# Mutating a minibinder against a Bet v I/Major latex protein

The target was a Bet v I/Major latex protein domain-containing protein from Aristolochia.

Target sequence: MHGHLVSDLEIRAPAERVWECYSTLELTDVVRHFLAPFVEKIDVVQGDGKAGTILDITFVEGTPGVRHYQEKFIVVDDATRVKTADAIQGGYHELGFALYRVTFQILDKDADSCIVKSTIDYEIDDDKASNASFVSTAVLDILGRAVEQHIAQKKLETAA

Starting binder sequence: SASKKISPEKARRAIELLERVERSSDPEEIKRLIREIRRIAREHPEIVDLADSMMMVADNPKYRFVKIELIKEAIKILQRLQ

Folding the sequences together gives this model.
């Protein structure tokens, strides 16, 4: 079974600054600071935020669905502002996902705003298709709002 | 989890409670409302999971933005399950 979910989120920050956050390990700092109630640990196994980077992600105890997984950055393309990451190990594969892929694209809107398009593409074994019921773009939208707050906070810190 | 339909009455009530959660700044009121949403939607794991996530951040205004996004998702799912 194939699934495709998309969310477009307007962020009140310039597209290039938002892309800088998504395209580097700055994004892991955002997760550690703003998503601490949900993410117990995020470790960089290898890489510097470019394609080939591997993250090891542990969610807090009691999290439904996936508790732990590794993801690999397949595409980080500055020209198109597209980032794609695949689950390569852990909970998604254990639940029957043959593919679990998140794509971010940062689209222009205004000088002080942009759109974060978040996409989830998955393939899951038909006999385990009910395990896809928890798949949602909501956490990706939460991440986008966290990035917005992070950037706003960094502007205040540098203005001081 | 299975995509079992929810009665329109339960969906309408749960959405009303979610909107009250969004408007409230009182953590104890927020917790009471989330528990009621969880009870109404107890047969719907996707809503129960969202309610439990909202509960984890109910006390902390730093994470109000998280609660708002979870509320939006819960409403979308409730509308789909009708």
């Amino acid at each position: 079974m194939h699934g495709h979910l998309v969310s477009d989120l307007e962020i009140r920050a310039p597209a290039e600054r938002v892309w800088e956050c998504y395209s580097t390990l700055e994004l892991t700092d955002v997760v550690r600071h703003f998503l601490a109630p949900f993410v117990e640990k995020i470790d960089v196994v290898q890489g510097d935020g470019k394609a080939g980077t591997i993250l090891d992600i542990t969610f807090v105890e009691g999290t439904p669905g996936v508790r732990h997984y590794q993801e690999k950055f397949i595409v980080v393309d500055d020209a198109t502002r597209v980032k794609t990451a695949d689950a390569i190990q852990g909970g998604y594969h254990e639940l029957g996902f043959a593919l679990y892929r998140v794509t971010f694209q940062i689209l222009d809107k205004d000088a002080d705003s942009c759109i974060v398009k978040s996409t989830i593409d998955y393939e899951i074994d038909d006999d385990k298709a009910s395990n896809a019921s928890f798949v949602s773009t909501a956490v990706l939208d939460i991440l986008g709002r966290a990035v917005e707050q992070h950037i706003a906070q960094k502007k205040l810190e540098t203005a001081a | 989890s299975a995509s079992k339909k929810i009665s329109p009455e339960k969906a309408r009530r749960a959405i009303e409670l979610l909107e009250r959660v969004e408007r409230s700044s009182d953590p104890e009121e927020i917790k009471r409302l989330i528990r009621e949403i969880r009870r109404i939607a107890r047969e719907h794991p996707e809503i129960v999971d969202l309610a439990d996530s909202m509960m984890m951040v109910a006390d902390n205004p730093k994470y109000r933005f998280v609660k708002i996004e979870l509320i939006k998702e819960a409403i979308k799912i409730l509308q789909r399950l009708q």

All structures and binding effects described here were predicted by computation, and none was measured.

## Helix 3, the following loop and the N-terminus

Trial 1 introduced the binder mutations D49E and Y63I, which were predicted to be severely damaging. In the parent sequence, meaning the best design so far, D49 on helix 3 rested against target P64, and loop residue Y63 lay against target F34 and P37. The mutant could not be placed reliably on the target. Losing the aromatic ring may have cost it that nonpolar patch, although the longer acid at 49 could also have contributed.

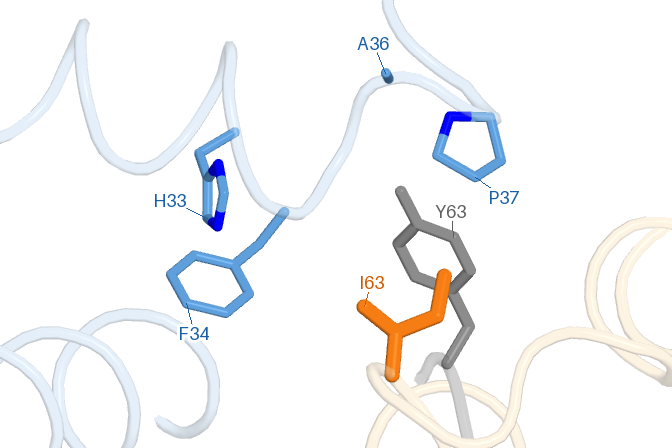
Binder mutation Y63I near target H33, F34, A36 and P37, with the old side chain in gray, the new one in orange and target residues in blue. These views use one predicted model apiece and draw its polar contacts as dashes; only those that persist from model to model count as bonds in the text.

Trial 2 combined S1V with Y63K and was also predicted to be highly damaging, with no dependable binding mode. Binder S1 had made no consistent target contact, so suspicion fell mainly on position 63, where a charged lysine seemed a poor substitute for a ring beside target F34 and P37.

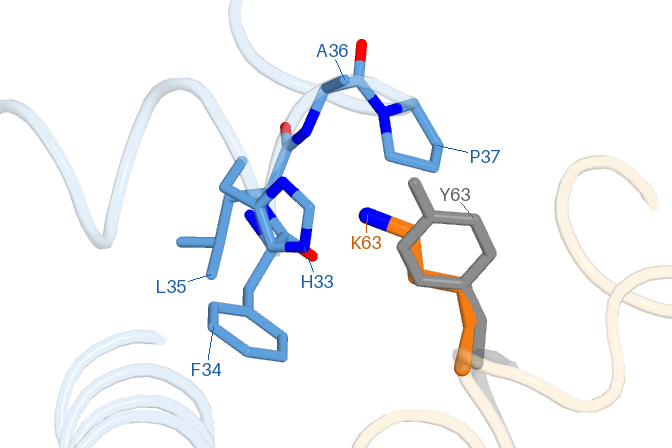
Y63K overlaid on the parent's pose, near target F34 and P37.

In trial 3, S1R and M56Y were predicted to be strongly damaging. The new arginine only grazed target S130 and S133. On helix 3, M56 had brushed target P37, F38 and V60, whereas tyrosine brushed P37 alone. These marginal contacts did not explain so large a loss. The starting design remained the parent sequence.

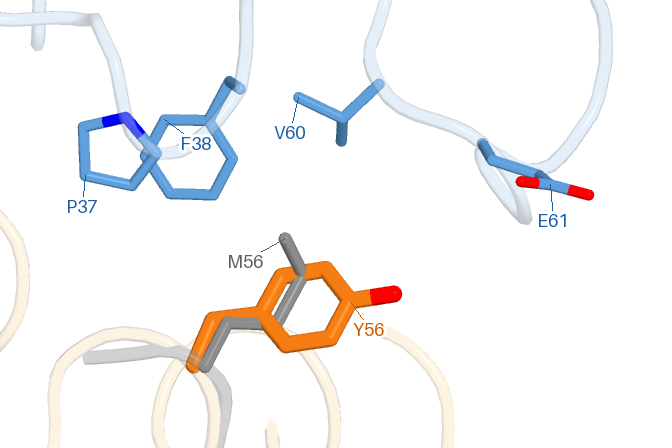
M56Y with target P37, F38, V60 and E61.

## Helices 3 and 4 and the binder's periphery

Trial 4 paired D49N with E73F, a combination predicted to be advantageous. Binder N49 kept the contact with target P64 and added F134. On helix 4, E73 had hydrogen-bonded to target S136 and touched A138; phenylalanine gave up that bond but lay across T137, A138 and D141. Binder M56 also settled against target G62 and T63. Removing two charges may have made these surfaces easier to bury, but neither mutation was tested alone. Both entered the parent sequence.

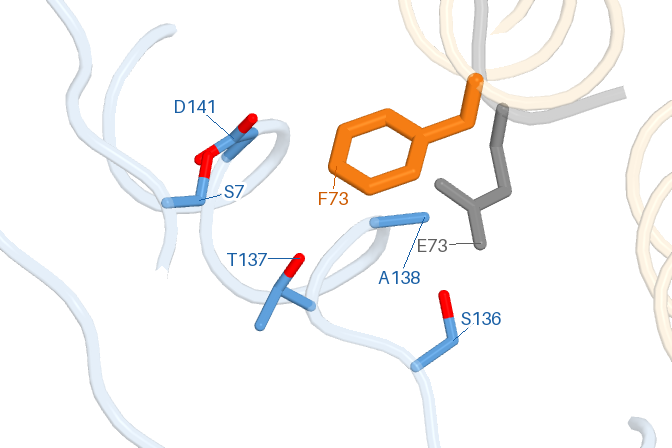
E73F with target S136, T137, A138 and D141.

P45K and E69H, in trial 5, were predicted to be severely damaging. Binder P45 on helix 3 had touched target S133. E69 on helix 4 had leaned on target I142 and formed a salt bridge with R145, despite the nearby negative charge of D141. No convincing complex emerged for the mutant, perhaps because histidine could not replace the salt bridge, or because lysine fitted poorly where the compact proline had been.

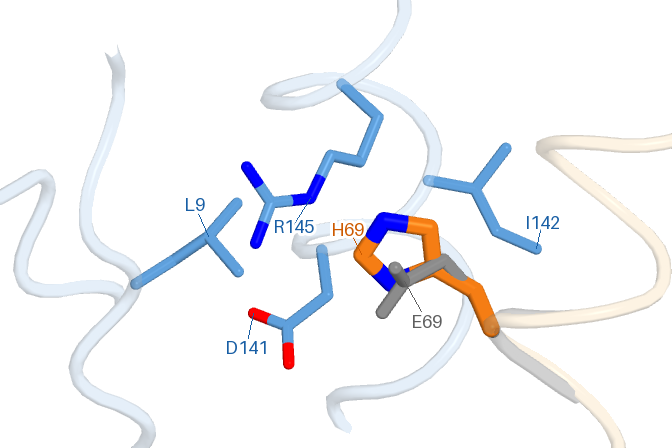
E69H superimposed on the parent's pose, with target L9, D141, I142 and R145.

Trial 6 tested S7D alone, which was predicted to be tolerated, with essentially no change. Neither serine nor aspartate at this binder loop position made lasting contact with the target, consistent with a site outside the interface. The mutation was not carried forward.

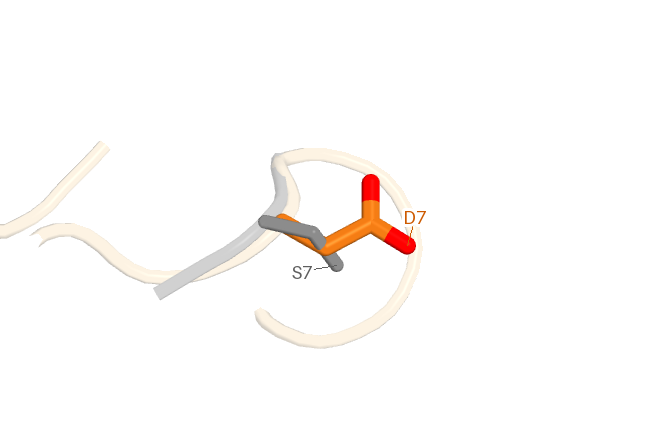
S7D on the binder, with no target residue near enough to be drawn.

## Binder position 65 and the target helix around R145

For trial 7, F65K with F73E, the predicted effect was very damaging. F65 on binder helix 4 had nestled among target F34, R145, A146 and Q149, while F73 had covered target T137, A138 and D141. The mutant had no well-defined position on the target. Lysine would both remove a hydrophobic ring and bring positive charge near target R145, a plausible cause that this pair did not isolate.

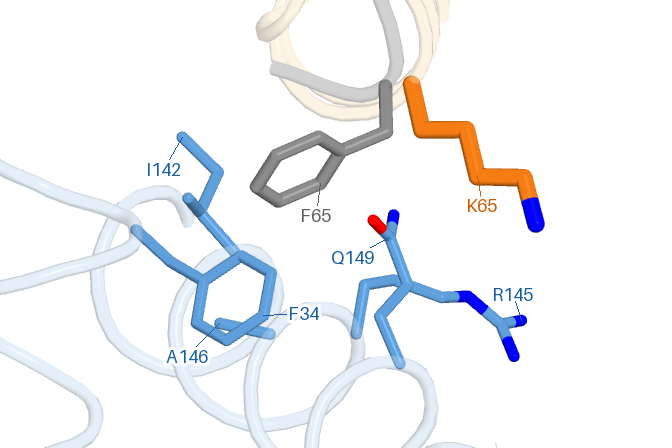
F65K overlaid on the parent's pose, among target F34, I142, R145, A146 and Q149.

Trial 8 made F65Y and E69H together, and these were predicted to be severely damaging. The contacts of both parent residues gave way to an uncertain binding mode. Tyrosine preserved the ring but added a hydroxyl that might have been hard to accommodate. E69H, as in trial 5, removed the acidic partner of target R145, so the result could not be pinned on tyrosine.

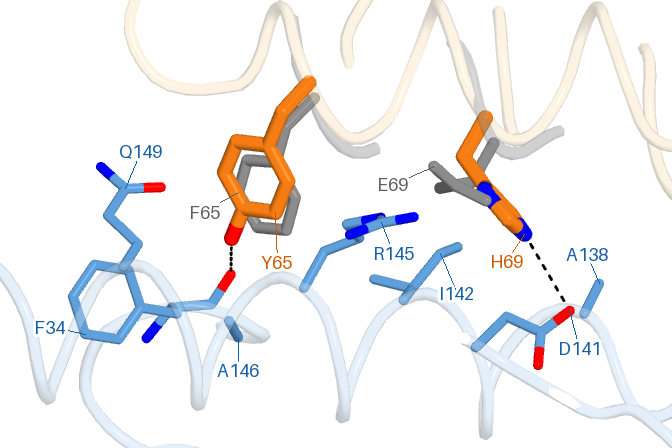
F65Y and E69H with target F34, D141, I142, R145, A146 and Q149.

Trial 9 brought F65R and L70V, predicted to be strongly damaging. Binder L70 on helix 4 had reached target I142, and the shorter valine may have fallen short of it. Arginine at 65 would have faced the like charge of target R145. With no reliable model of the complex, both explanations remained tentative.

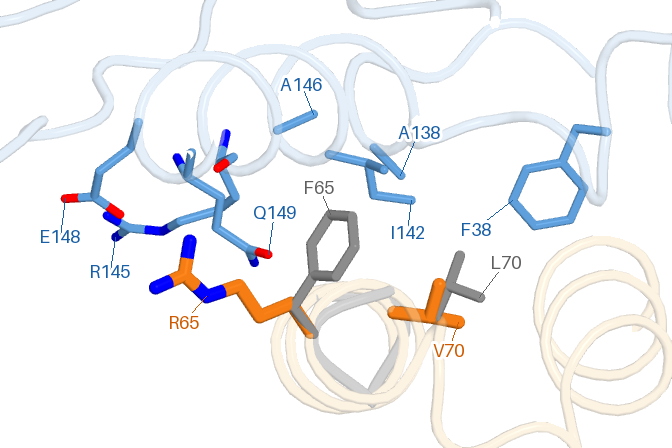
F65R and L70V placed on the parent's pose, near target F38, I142, R145 and A146.

The two mutations of trial 10, N49V and F65L, were predicted to be highly damaging, again leaving the binder's placement unresolved. Valine replaced a polar amide beside target P64 and F134 with a branched side chain less suited to a helix. Leucine kept position 65 hydrophobic but lacked the flat face that had met target F34. Either could have mattered, and the parent sequence stayed that of trial 4.

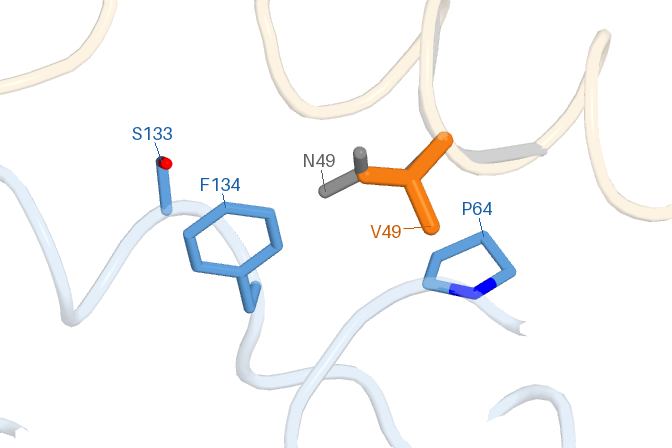
N49V overlaid on the parent's pose, with target P64, S133 and F134.

## Helix 4 opposite target F38 and I142

Trial 11 was the single mutation V66A, and it was predicted to be advantageous. Alanine on binder helix 4 still touched target F38 and I142, as valine had. Elsewhere, binder N49 gained a hydrogen bond to the backbone of target S133 and binder F65 picked up target I142, while binder S53 eased away from target F38. The smaller side chain probably let the helices seat a little differently, improving contacts beyond the mutated site. A66 joined the parent sequence.

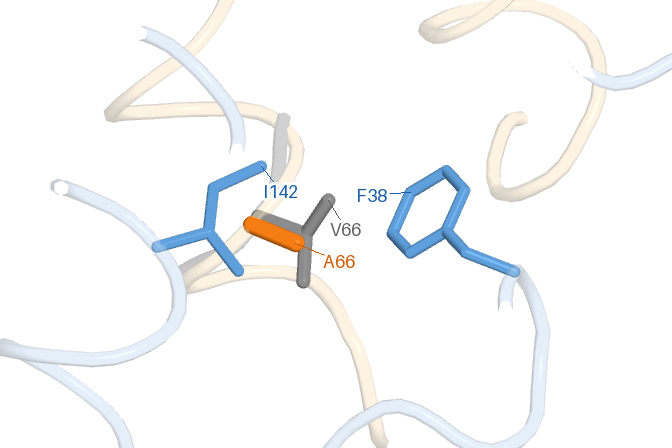
V66A with target F38 and I142.

In trial 12, F65M and A66Y were predicted to be severely damaging. Y66 retained target F38 and I142, and it both contacted F34 and hydrogen-bonded to its backbone. However, M65 held none of the phenylalanine's contacts. Binder M56, Y63 and E69 also lost target V60, F34 and I142, respectively, although binder E46 gained target S133. The bulky tyrosine may have made its own contacts at the price of displacing its neighbors.

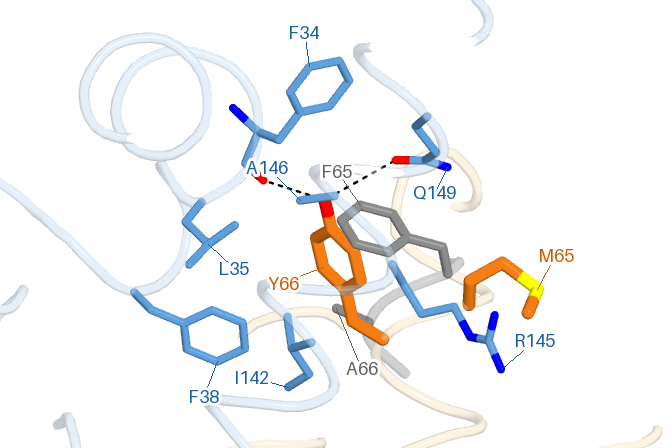
A66Y and F65M with target F34, F38, I142, R145 and A146.

E69Q, alone in trial 13, was predicted to be very damaging, and no trustworthy complex was found. Glutamine is about the size of glutamate but neutral, so it would relieve repulsion from target D141 while sacrificing the salt bridge to target R145. This was the clearest sign that the charge pair was worth more than the repulsion cost, and it fitted both trials containing E69H.

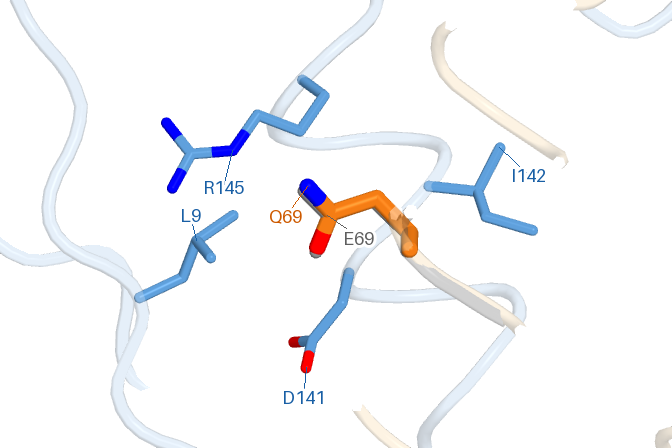
E69Q superimposed on the parent's pose, beside target D141, I142 and R145.

Trial 14 coupled F65M with F73Y and was predicted to be tolerated, leaving things about level. Binder M65 kept target I142 and A146 but lost F34, R145 and Q149. Binder Y73 kept target T137 and A138, added S136 and hydrogen-bonded to the T137 backbone. Gains at one site may have offset losses at the other. Since methionine was acceptable here, A66Y became the likelier culprit in trial 12. The parent sequence was unchanged.

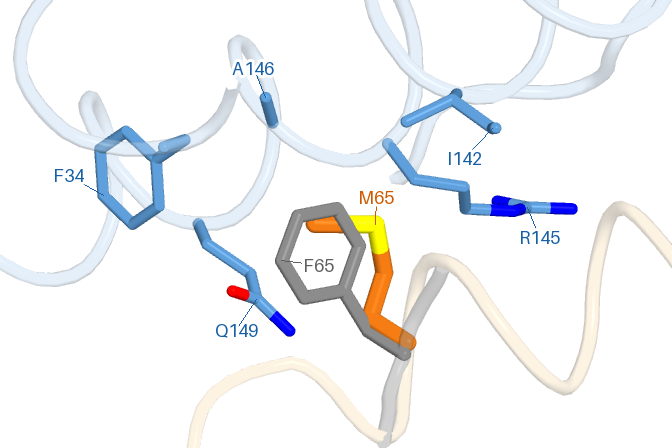
F65M with target F34, I142, R145, A146 and Q149.

## Binder position 53 and the target surface around F38 and V139

Trial 15 introduced S53M and F73E, which were predicted to be advantageous. Serine on binder helix 3 had only skimmed target F38 and P64, whereas methionine pressed against both and reached V139. Position 73, back to its original glutamate, kept target A138 but lost T137, and binder E69 gained contact with target D141. Filling the hydrophobic space at 53 was a plausible source of the gain, though it was not tested separately. The result also pointed to F65K as the main problem in trial 7. Both S53M and F73E were carried forward.

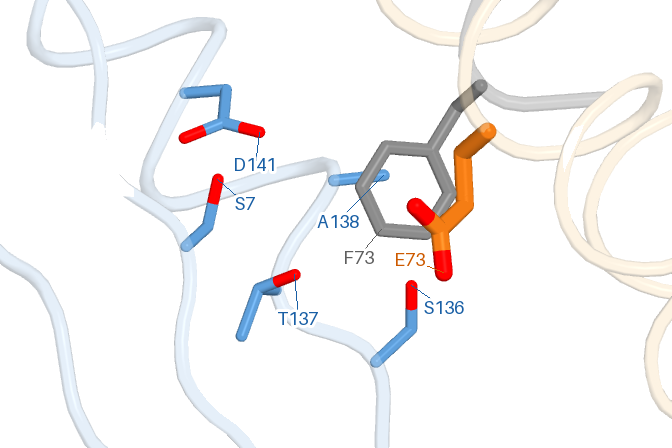
F73E with target S136, T137, A138 and D141.

M53F and A66D, in trial 16, were predicted to be severely damaging, with no credible bound arrangement. A rigid ring may not have fitted where methionine had threaded among target F38, P64 and V139. Aspartate at 66 would have put a charge against the nonpolar target F38 and I142, which is usually costly. Neither mutation was kept.

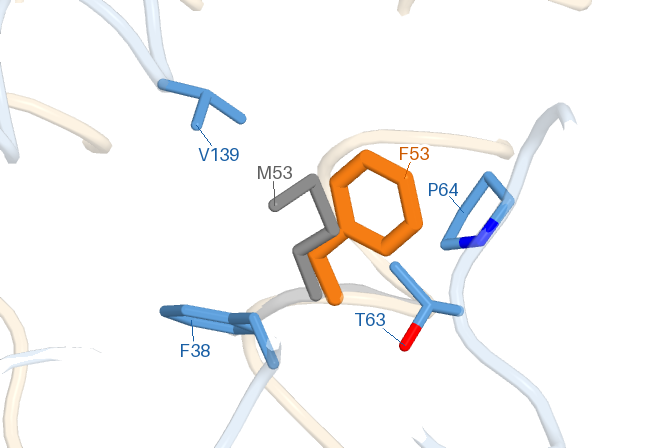
M53F overlaid on the parent's pose, among target F38, T63, P64 and V139.

## The whole interface

The best design came from trial 15 and differed from the start by D49N, S53M and V66A. Together these were predicted to be highly advantageous, and the interface was modelled with confidence.

Final binder sequence: SASKKISPEKARRAIELLERVERSSDPEEIKRLIREIRRIAREHPEIVNLADMMMMVADNPKYRFAKIELIKEAIKILQRLQ

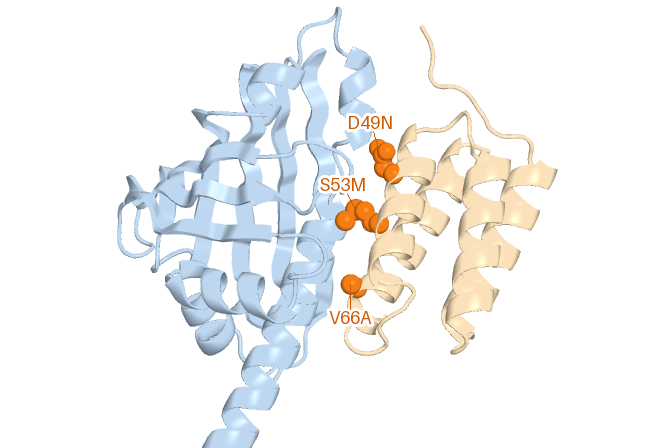
The final complex, with the target in pale blue, the binder in pale orange and side chains that differ from the start as orange spheres.

The predictions favored a binder that covered the target's nonpolar F34, P37, F38, P64, V139 and I142 with side chains of well-matched size. On binder helix 3, that meant a flexible hydrophobic M53, supported by M56 and V57, and a neutral N49 able to hydrogen-bond to the target backbone. In the loop and helix 4, it meant an aromatic Y63, phenylalanine at 65 (or methionine, alongside Y73), a small alanine at 66, leucine at 70 and an acidic E69 paired with target R145. Binder position 73 was more permissive, with glutamate, phenylalanine and tyrosine all appearing in competitive designs.

The clearest thing to avoid was neutralizing E69. The predictions also disfavored bulk or charge at 66, positive charge at 65, loss of the ring at 63 and aromatic replacements at 53 or 56, although each of those warnings came from paired mutations.